# Side chains at the interface: a minibinder for a spider Pol polyprotein

The target sequence, from the retrovirus-related Pol polyprotein of transposon TNT 1-94 in *Araneus ventricosus*: MAESQARIETLSKSNFETWKLQMEAVLIKNDRFKYLSEVAPPPEPKEAYDSWKIEDSRTKADLILCIQPSELKLVKNCLTAKDMWEKLESTYQSKGPARKANLLKSLLQLKMETGSE

The starting design, a helical minibinder of 92 residues: SDAEKELQEKQNELQKALNKVDEAISDIEDAGFPEELAEIKAEYEEAKAKAEAMKASEDATEDEIFDVAQELLGIQEKVLLKRAEIAIAINN

This is the structural model for those sequences.
């Protein structure tokens, strides 16, 4: 069931750092984190390219399933998981000192969400 | 030349890998958890020293550069998993 598989909040404009923390951990545990930074291999040898393409597509699907539908337009034209990840970071990640503050706030939001239940 | 462009691209990817590990470590340290990274940082300093020597020598092959970049990716994964462990511990 989709509810039993939704273990992290979907990405919105307000939760990027918390979402990123959880998404990265999930992808690392599933051995797909490398596809967020891996440049597409050459088409030859074909077996290596096809294997990469399958895992790249699975990584894109993992990301898409964790993005709110209203935000999907930003990534609809991305060809690879790497392109998608870079677009998400460039769009939502705070820069400079604000980034550090948002990271601390993400850690505290996880604590507050747990306590409010 | 094409060979010079390919080598420069590999060196750029190596530098990107270094930057990603530095950023991940800095994020956790600035959030107040430097001691949780001690073992990972020891591993990183060794890999970082290899990467910096490659950049200085310009004798490293593309395969050697790729291997160190992959080592740095693995270290980044360890840092990011530690970040998740810290977040869970704060909330327990």
């Amino acid at each position: 069931m989709a509810e039993s598989q939704a273990r992290i909040e979907t990405l919105s404009k307000s939760n990027f750092e918390t979402w990123k923390l959880q998404m990265e951990a999930v992808l690392i545990k599933n051995d797909r984190f490398k596809y967020l930074s891996e440049v597409a291999p050459p088409p030859e040898p074909k077996e290596a390219y096809d294997s990469w393409k399958i895992e790249d597509s699975r990584t894109k699907a993992d990301l898409i399933l964790c993005i709110q539908p209203s935000e999907l337009k930003l990534v609809k034209n991305c060809l690879t998981a790497k392109d998608m990840w870079e677009k998400l970071e460039s769009t939502y990640q705070s820069k400079g000192p604000a980034r550090k503050a948002n990271l601390l706030k993400s850690l505290l939001q996880l604590k507050m969400e747990t306590g409010s239940e | 030349s094409d060979a010079e462009k390919e080598l420069q691209e590999k060196q750029n990817e190596l530098q990107k890998a270094l930057n990603k590990v530095d950023e991940a470590i800095s994020d956790i340290e600035d959030a107040g958890f430097p001691e949780e990274l001690a073992e990972i940082k020891a591993e990183y300093e060794e890999a970082k020293a290899k990467a910096e020597a490659m950049k200085a020598s310009e004798d490293a092959t593309e395969d050697e550069i790729f291997d160190v970049a992959q080592e740095l990716l693995g270290i980044q994964e360890k840092v990011l998993l530690k970040r998740a462990e810290i977040a869970i511990a704060i909330n327990n």

## The site

The starting design met the target with two helices. Binder helix 1 presented Glu23, Asp27 and Asp30 to the target's basic Arg99 and Lys100. Binder helix 3 laid Leu73, Gln76, Glu77, Leu80 and Leu81 across a largely hydrophobic patch centred on the target's Ile28 and Phe33. Further along that helix, Arg83 and Ala87 touched the target's Leu21.

Nothing was tested at the bench, so all structures and all effects on binding described here are a model's predictions. Each mutant was made from, and compared with, the best design up to that point, called the template.

## Helices 1 and 3 against the hydrophobic surfaces

The first mutant combined A31L with E77I and was predicted to stabilize the complex. Binder Ala31 had only grazed the target's Leu107, whereas the longer leucine packed against it. On helix 3, Ile77 kept the contacts that Glu77 had made with the target's Ile28 and Phe33, but without holding a carboxylate against nonpolar side chains.

Elsewhere, binder Glu13 gained packing on target Val39 and a salt bridge to Lys82, while coming near the like-charged Glu86. Binder Asp27 lost its salt bridge to target Lys100. Better hydrophobic matching was a plausible source of the gain, although neither substitution could be credited alone. Both were carried into the new template.

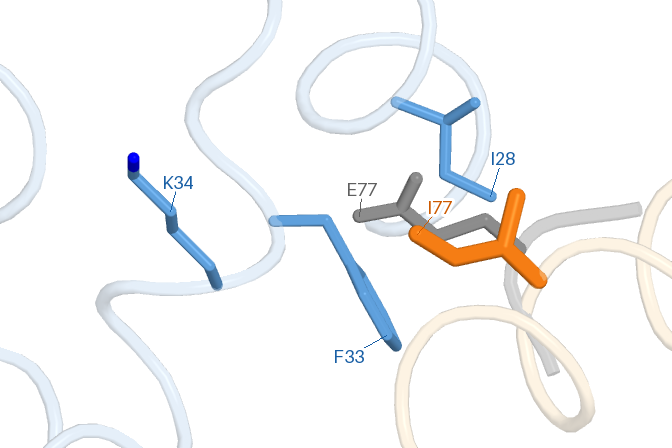
E77I beside target Ile28, Phe33 and Lys34, with the old side chain in gray, the new one in orange and target residues in blue. Each close-up shows one of several predicted models, with close polar atoms joined by dashes; the text counts only contacts that most of the models share.

## Helix 1 and the basic patch

D27Y was predicted to be strongly deleterious. In the template, binder Asp27 formed a salt bridge with target Arg99 and rested against Leu103. With tyrosine there, the model could not place the binder reliably, so no new contacts could be read. Losing the negative charge and adding a bulky ring were both possible causes.

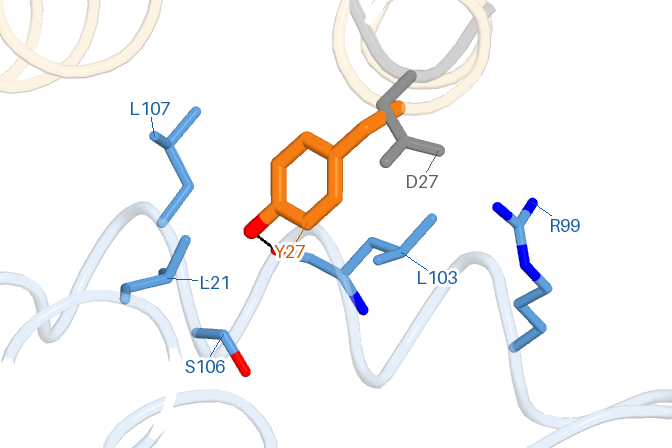
D27Y with target Arg99, Leu103 and Leu107 among the surrounding residues.

The next mutant, D27P, was far inferior by the score. It too lacked a dependable binding geometry. Like tyrosine, proline could not replace the salt bridge to target Arg99, which suggested a shared cause. Proline also has no backbone amide hydrogen and tends to bend a helix, a further liability within helix 1.

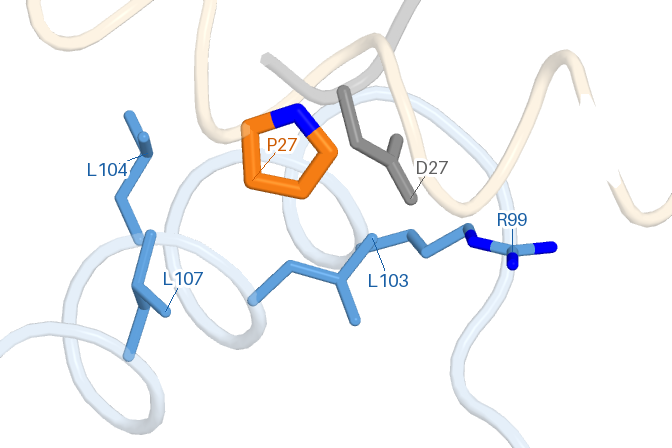
D27P near target Arg99, Leu103, Leu104 and Leu107.

Pairing D27Y with L73I was predicted to destabilize the complex severely. Binder Leu73 had lain against target Phe33 and Lys34, but the mutant's placement was too uncertain to show what isoleucine did there. Because D27Y alone had produced the same kind of result, L73I could not be judged separately. The template kept Asp27 and Leu73.

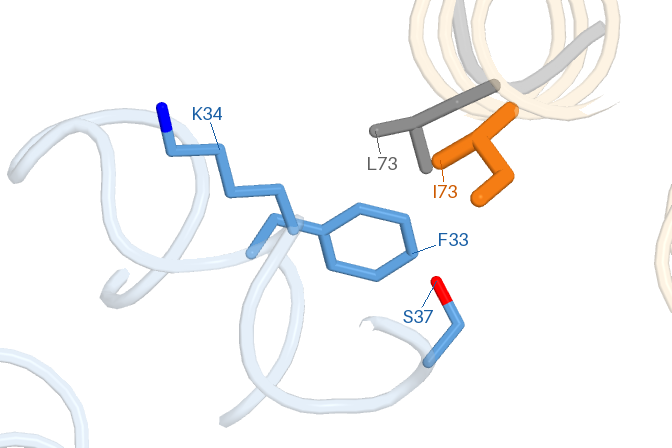
L73I near target Phe33, Lys34 and Ser37, with the mutant laid onto the earlier design's pose.

## Helix 3 across Ile28 and Phe33

L80H was predicted to be roughly neutral. Histidine packed on the target's Ile28 and Phe33, as binder Leu80 had done. On helix 1, Ser26 recovered a hydrogen bond and Asp27 a salt bridge, both to target Lys100. The compact imidazole ring apparently filled the space adequately despite its polarity, but it offered no clear advantage, and leucine stayed.

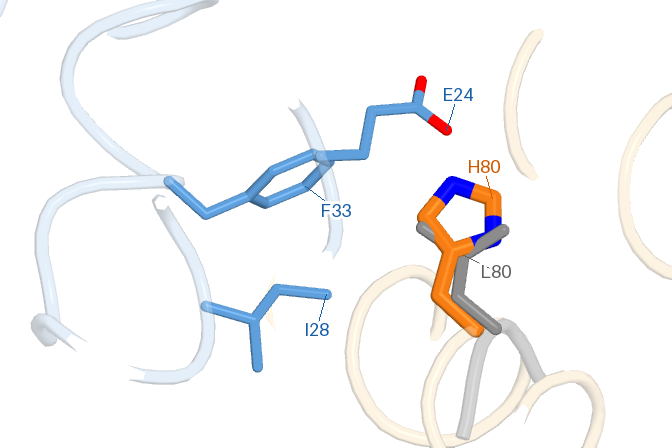
L80H beside target Glu24, Ile28 and Phe33.

The double mutant carrying I77F and R83L scored far below the template. Binder Ile77 had sat on target Ile28 and Phe33, while Arg83 had packed on Leu21 and Leu107 and formed a salt bridge with Glu24. No trustworthy arrangement of the mutant complex emerged. Phenylalanine may have crowded the patch, and leucine could not pair with a glutamate, but the two effects could not be separated.

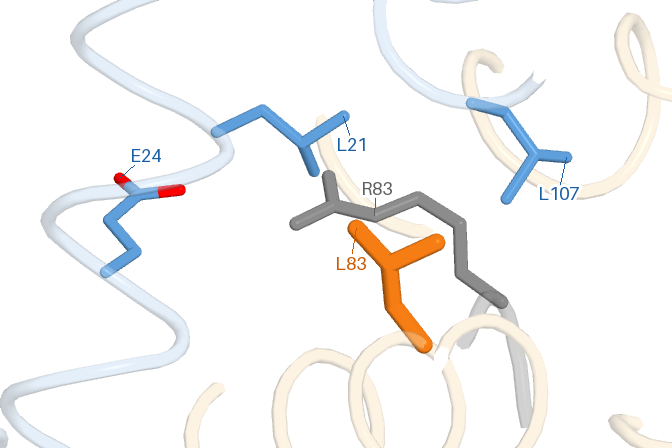
R83L among target Leu21, Glu24 and Leu107.

With L80Q, the prediction was a plainly less stable complex. The binder adopted a different pose, in which Gln80 had left the target's Ile28 and Phe33. It instead packed on target Ala61 and Ile64 and hydrogen-bonded to the backbone of Ala61. A flexible, polar amide was probably a poorer anchor for the original patch than either leucine or the flat histidine ring. The new hydrogen bond belonged to a different interface and could not be treated as an addition to the old one.

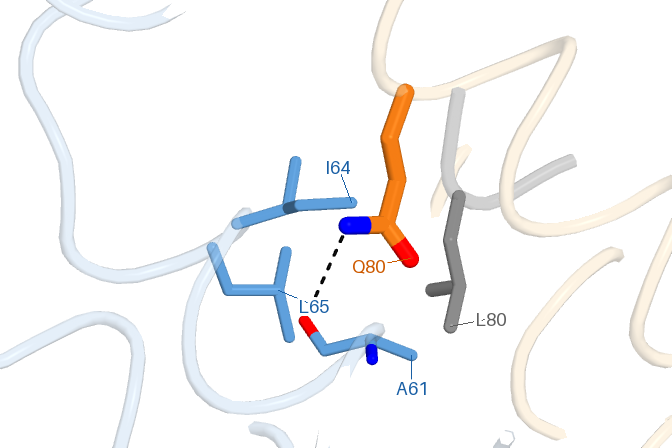
L80Q near target Ala61, Ile64 and Leu65, with the old binder laid onto the new pose.

Together, I77Y and L81V were predicted to be highly deleterious. Tyr77 still reached the target's Ile28 and Phe33, but the shorter Val81 lost the steady contact that Leu81 had made with Ile28. Binder Leu73 also came away from target Phe33 and Lys34 and settled against Ser37, and a like-charge approach between binder Lys20 and target Lys20 disappeared.

Enlarging one side chain while shortening its neighbour a turn away may have shifted helix 3 on the patch. Neither substitution was tested alone, and the template remained unchanged.

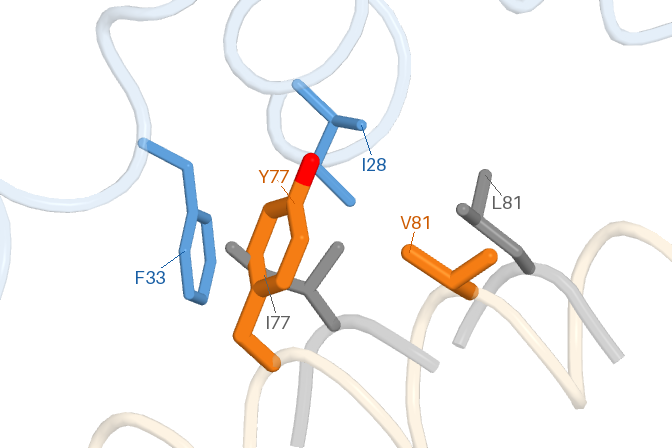
I77Y and L81V facing target Ile28 and Phe33.

## Positions behind the contact surface

L18I was superior to the template by the score. Neither leucine nor isoleucine at this helix 1 position made lasting contact with the target. Elsewhere, binder Ser26 gained a hydrogen bond to target Lys100, and binder Asn91 gained one to the backbone of Leu110. Moving the side-chain branch closer to the backbone may have adjusted how the binder presented its helices, although that link was only an inference. Ile18 became part of the template.

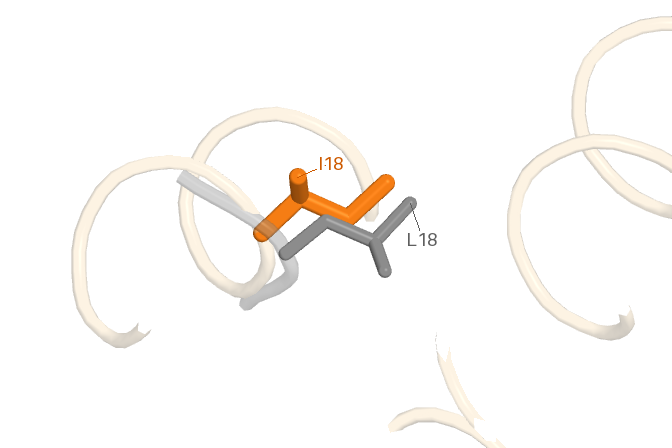
L18I, with no target residue close enough to be drawn.

The neighbouring substitution A17S left the score essentially unchanged. Binder Ala17 had no steady partner on the target, and serine found none. A small hydroxyl group was apparently tolerated here, but the template retained alanine.

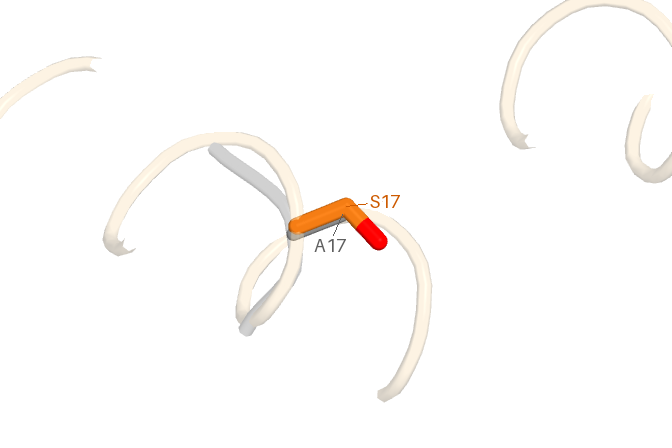
A17S, with no target residue within drawing range.

On helix 2, L37I was predicted to be beneficial. This position also stayed clear of the target before and after the change. Binder Lys20 lost its unfavourable proximity to target Lys20, but also its salt bridge to Glu89, and the hydrogen bond from binder Ser26 to target Lys100 disappeared. These mixed changes did not explain the gain, though they suggested that the Ser26 bond was dispensable. Ile37 was carried forward alongside Ile18, Leu31 and Ile77.

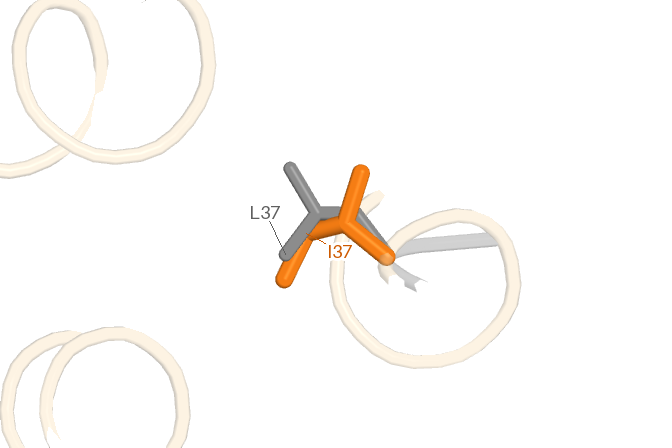
L37I, with no target residue near enough to appear.

## Helix 3 around Phe33 and Lys34

A large destabilization was predicted for Q76D. Binder Gln76 had packed on target Phe33, and with aspartate the model no longer settled on a credible pose. Glutamine can lay its methylene groups against an aromatic ring while directing its amide toward water. Aspartate is shorter and charged, so it probably offered less packing surface and was harder to desolvate. It is also a poorer helix former.

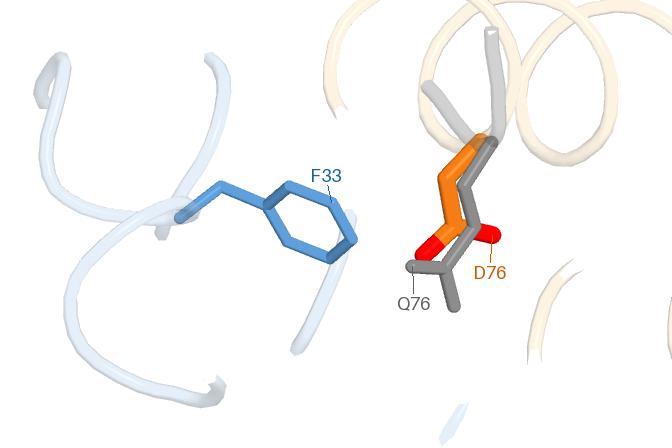
Q76D next to target Phe33.

L73Q was inferior by the score. Glutamine preserved the packing of binder Leu73 on target Phe33 and Lys34, and added hydrogen bonds to Ser37 and the backbone of Lys34. Such bonds largely replace ones that the same groups would make with water. Here they apparently did not repay the loss of leucine's nonpolar surface.

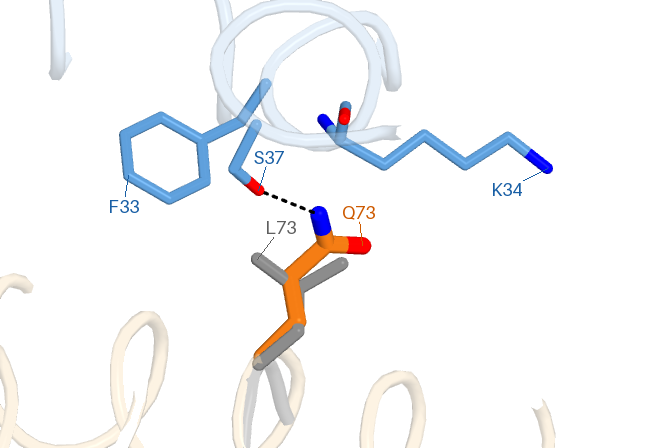
L73Q beside target Phe33, Lys34 and Ser37.

For L80F, the predicted effect was strongly deleterious. Binder Leu80 had fitted against target Ile28 and Phe33, whereas the phenylalanine mutant could not be positioned with confidence. Since the smaller histidine ring had been tolerated, excess bulk was a reasonable explanation. Taken with L80Q, this suggested that both the size and the chemistry of residue 80 mattered.

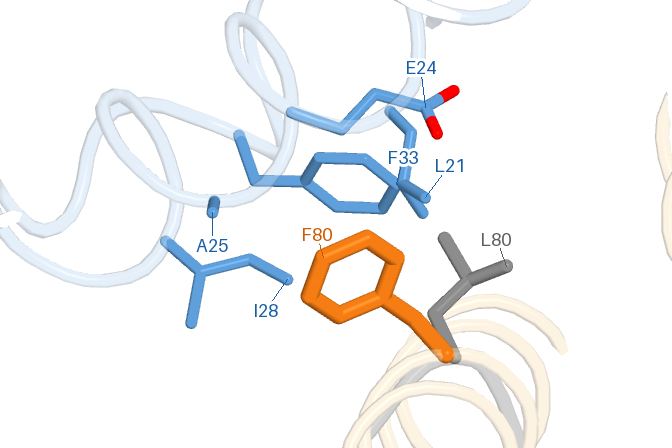
L80F surrounded by target Leu21, Glu24, Ala25, Ile28 and Phe33.

L73E fell far below the template in score. Glutamate still packed on target Phe33 and Lys34 and hydrogen-bonded to the Lys34 backbone, but formed no salt bridge with that lysine. At the far end of helix 3, Asn91 lost a hydrogen bond to the backbone of target Leu107 and gained packing on Lys111. The order of leucine, then glutamine, then glutamate was consistent with a rising cost for placing polarity, and then charge, against Phe33.

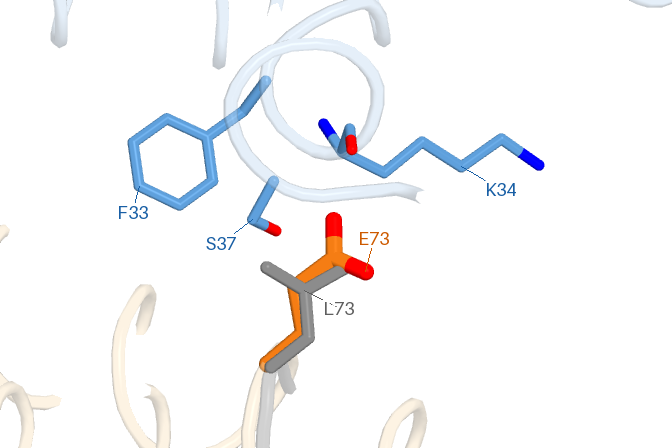
L73E near target Phe33, Lys34 and Ser37.

I77Q was predicted to destabilize the complex. Gln77 touched the same target residues as Ile77, namely Ile28 and Phe33, while on helix 1 binder Lys16 lost a salt bridge to target Glu86 and Glu13 moved away from that like charge. Keeping the same neighbours did not guarantee equally favourable packing, and the amide probably suited this nonpolar surface less well than isoleucine. The template kept Ile77.

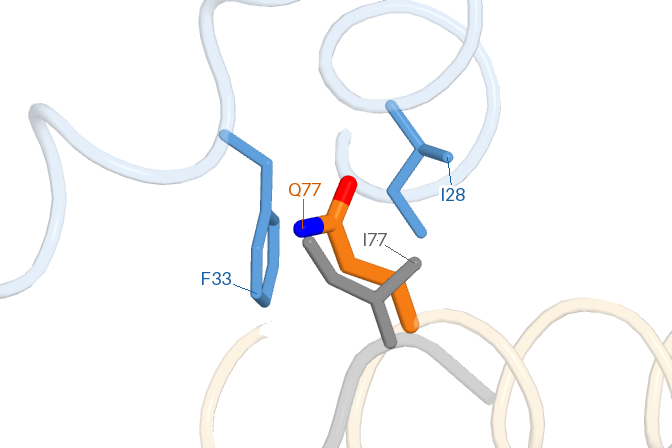
I77Q against target Ile28 and Phe33.

## The assembled interface

The best design carried L18I, A31L, L37I and E77I. It was far superior to the starting design by the score, and its interface was predicted with confidence.

Its sequence: SDAEKELQEKQNELQKAINKVDEAISDIEDLGFPEEIAEIKAEYEEAKAKAEAMKASEDATEDEIFDVAQELLGIQIKVLLKRAEIAIAINN

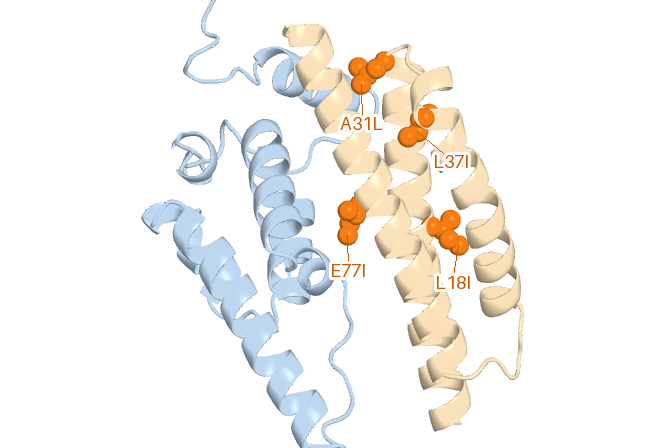
The whole final complex, with the target in pale blue, the binder in pale orange and the side chains that differ from the start as orange spheres.

The predictions favoured a hydrophobic helix 3 face over the target's Ile28 and Phe33, built from binder Leu73, Ile77, Leu80 and Leu81, with uncharged Gln76 alongside. Medium-sized aliphatic side chains suited this patch best, although histidine was tolerated at position 80. Glutamine at 73, 77 or 80, acids at 73 or 76, and phenylalanine at 80 were all disfavoured. Aromatic residues at 77 were suspect too, but had appeared only in double mutants.

On helix 1, the predictions favoured keeping Asp27 opposite target Arg99 and avoiding tyrosine or proline there. Binder Leu31 supplied nonpolar packing, which in the final model was against target Leu104. Salt bridges surrounded these contacts, from binder Glu13, Lys16, Glu23, Asp30 and Arg83 to target Lys82, Glu86, Arg99, Lys100 and Glu24 respectively, though their individual worth was not isolated. Behind the interface, isoleucine was preferred to leucine at 18 and 37. Overall, the models favoured well-fitted nonpolar packing with complementary charges around it, and extra hydrogen bonds were no substitute for that fit.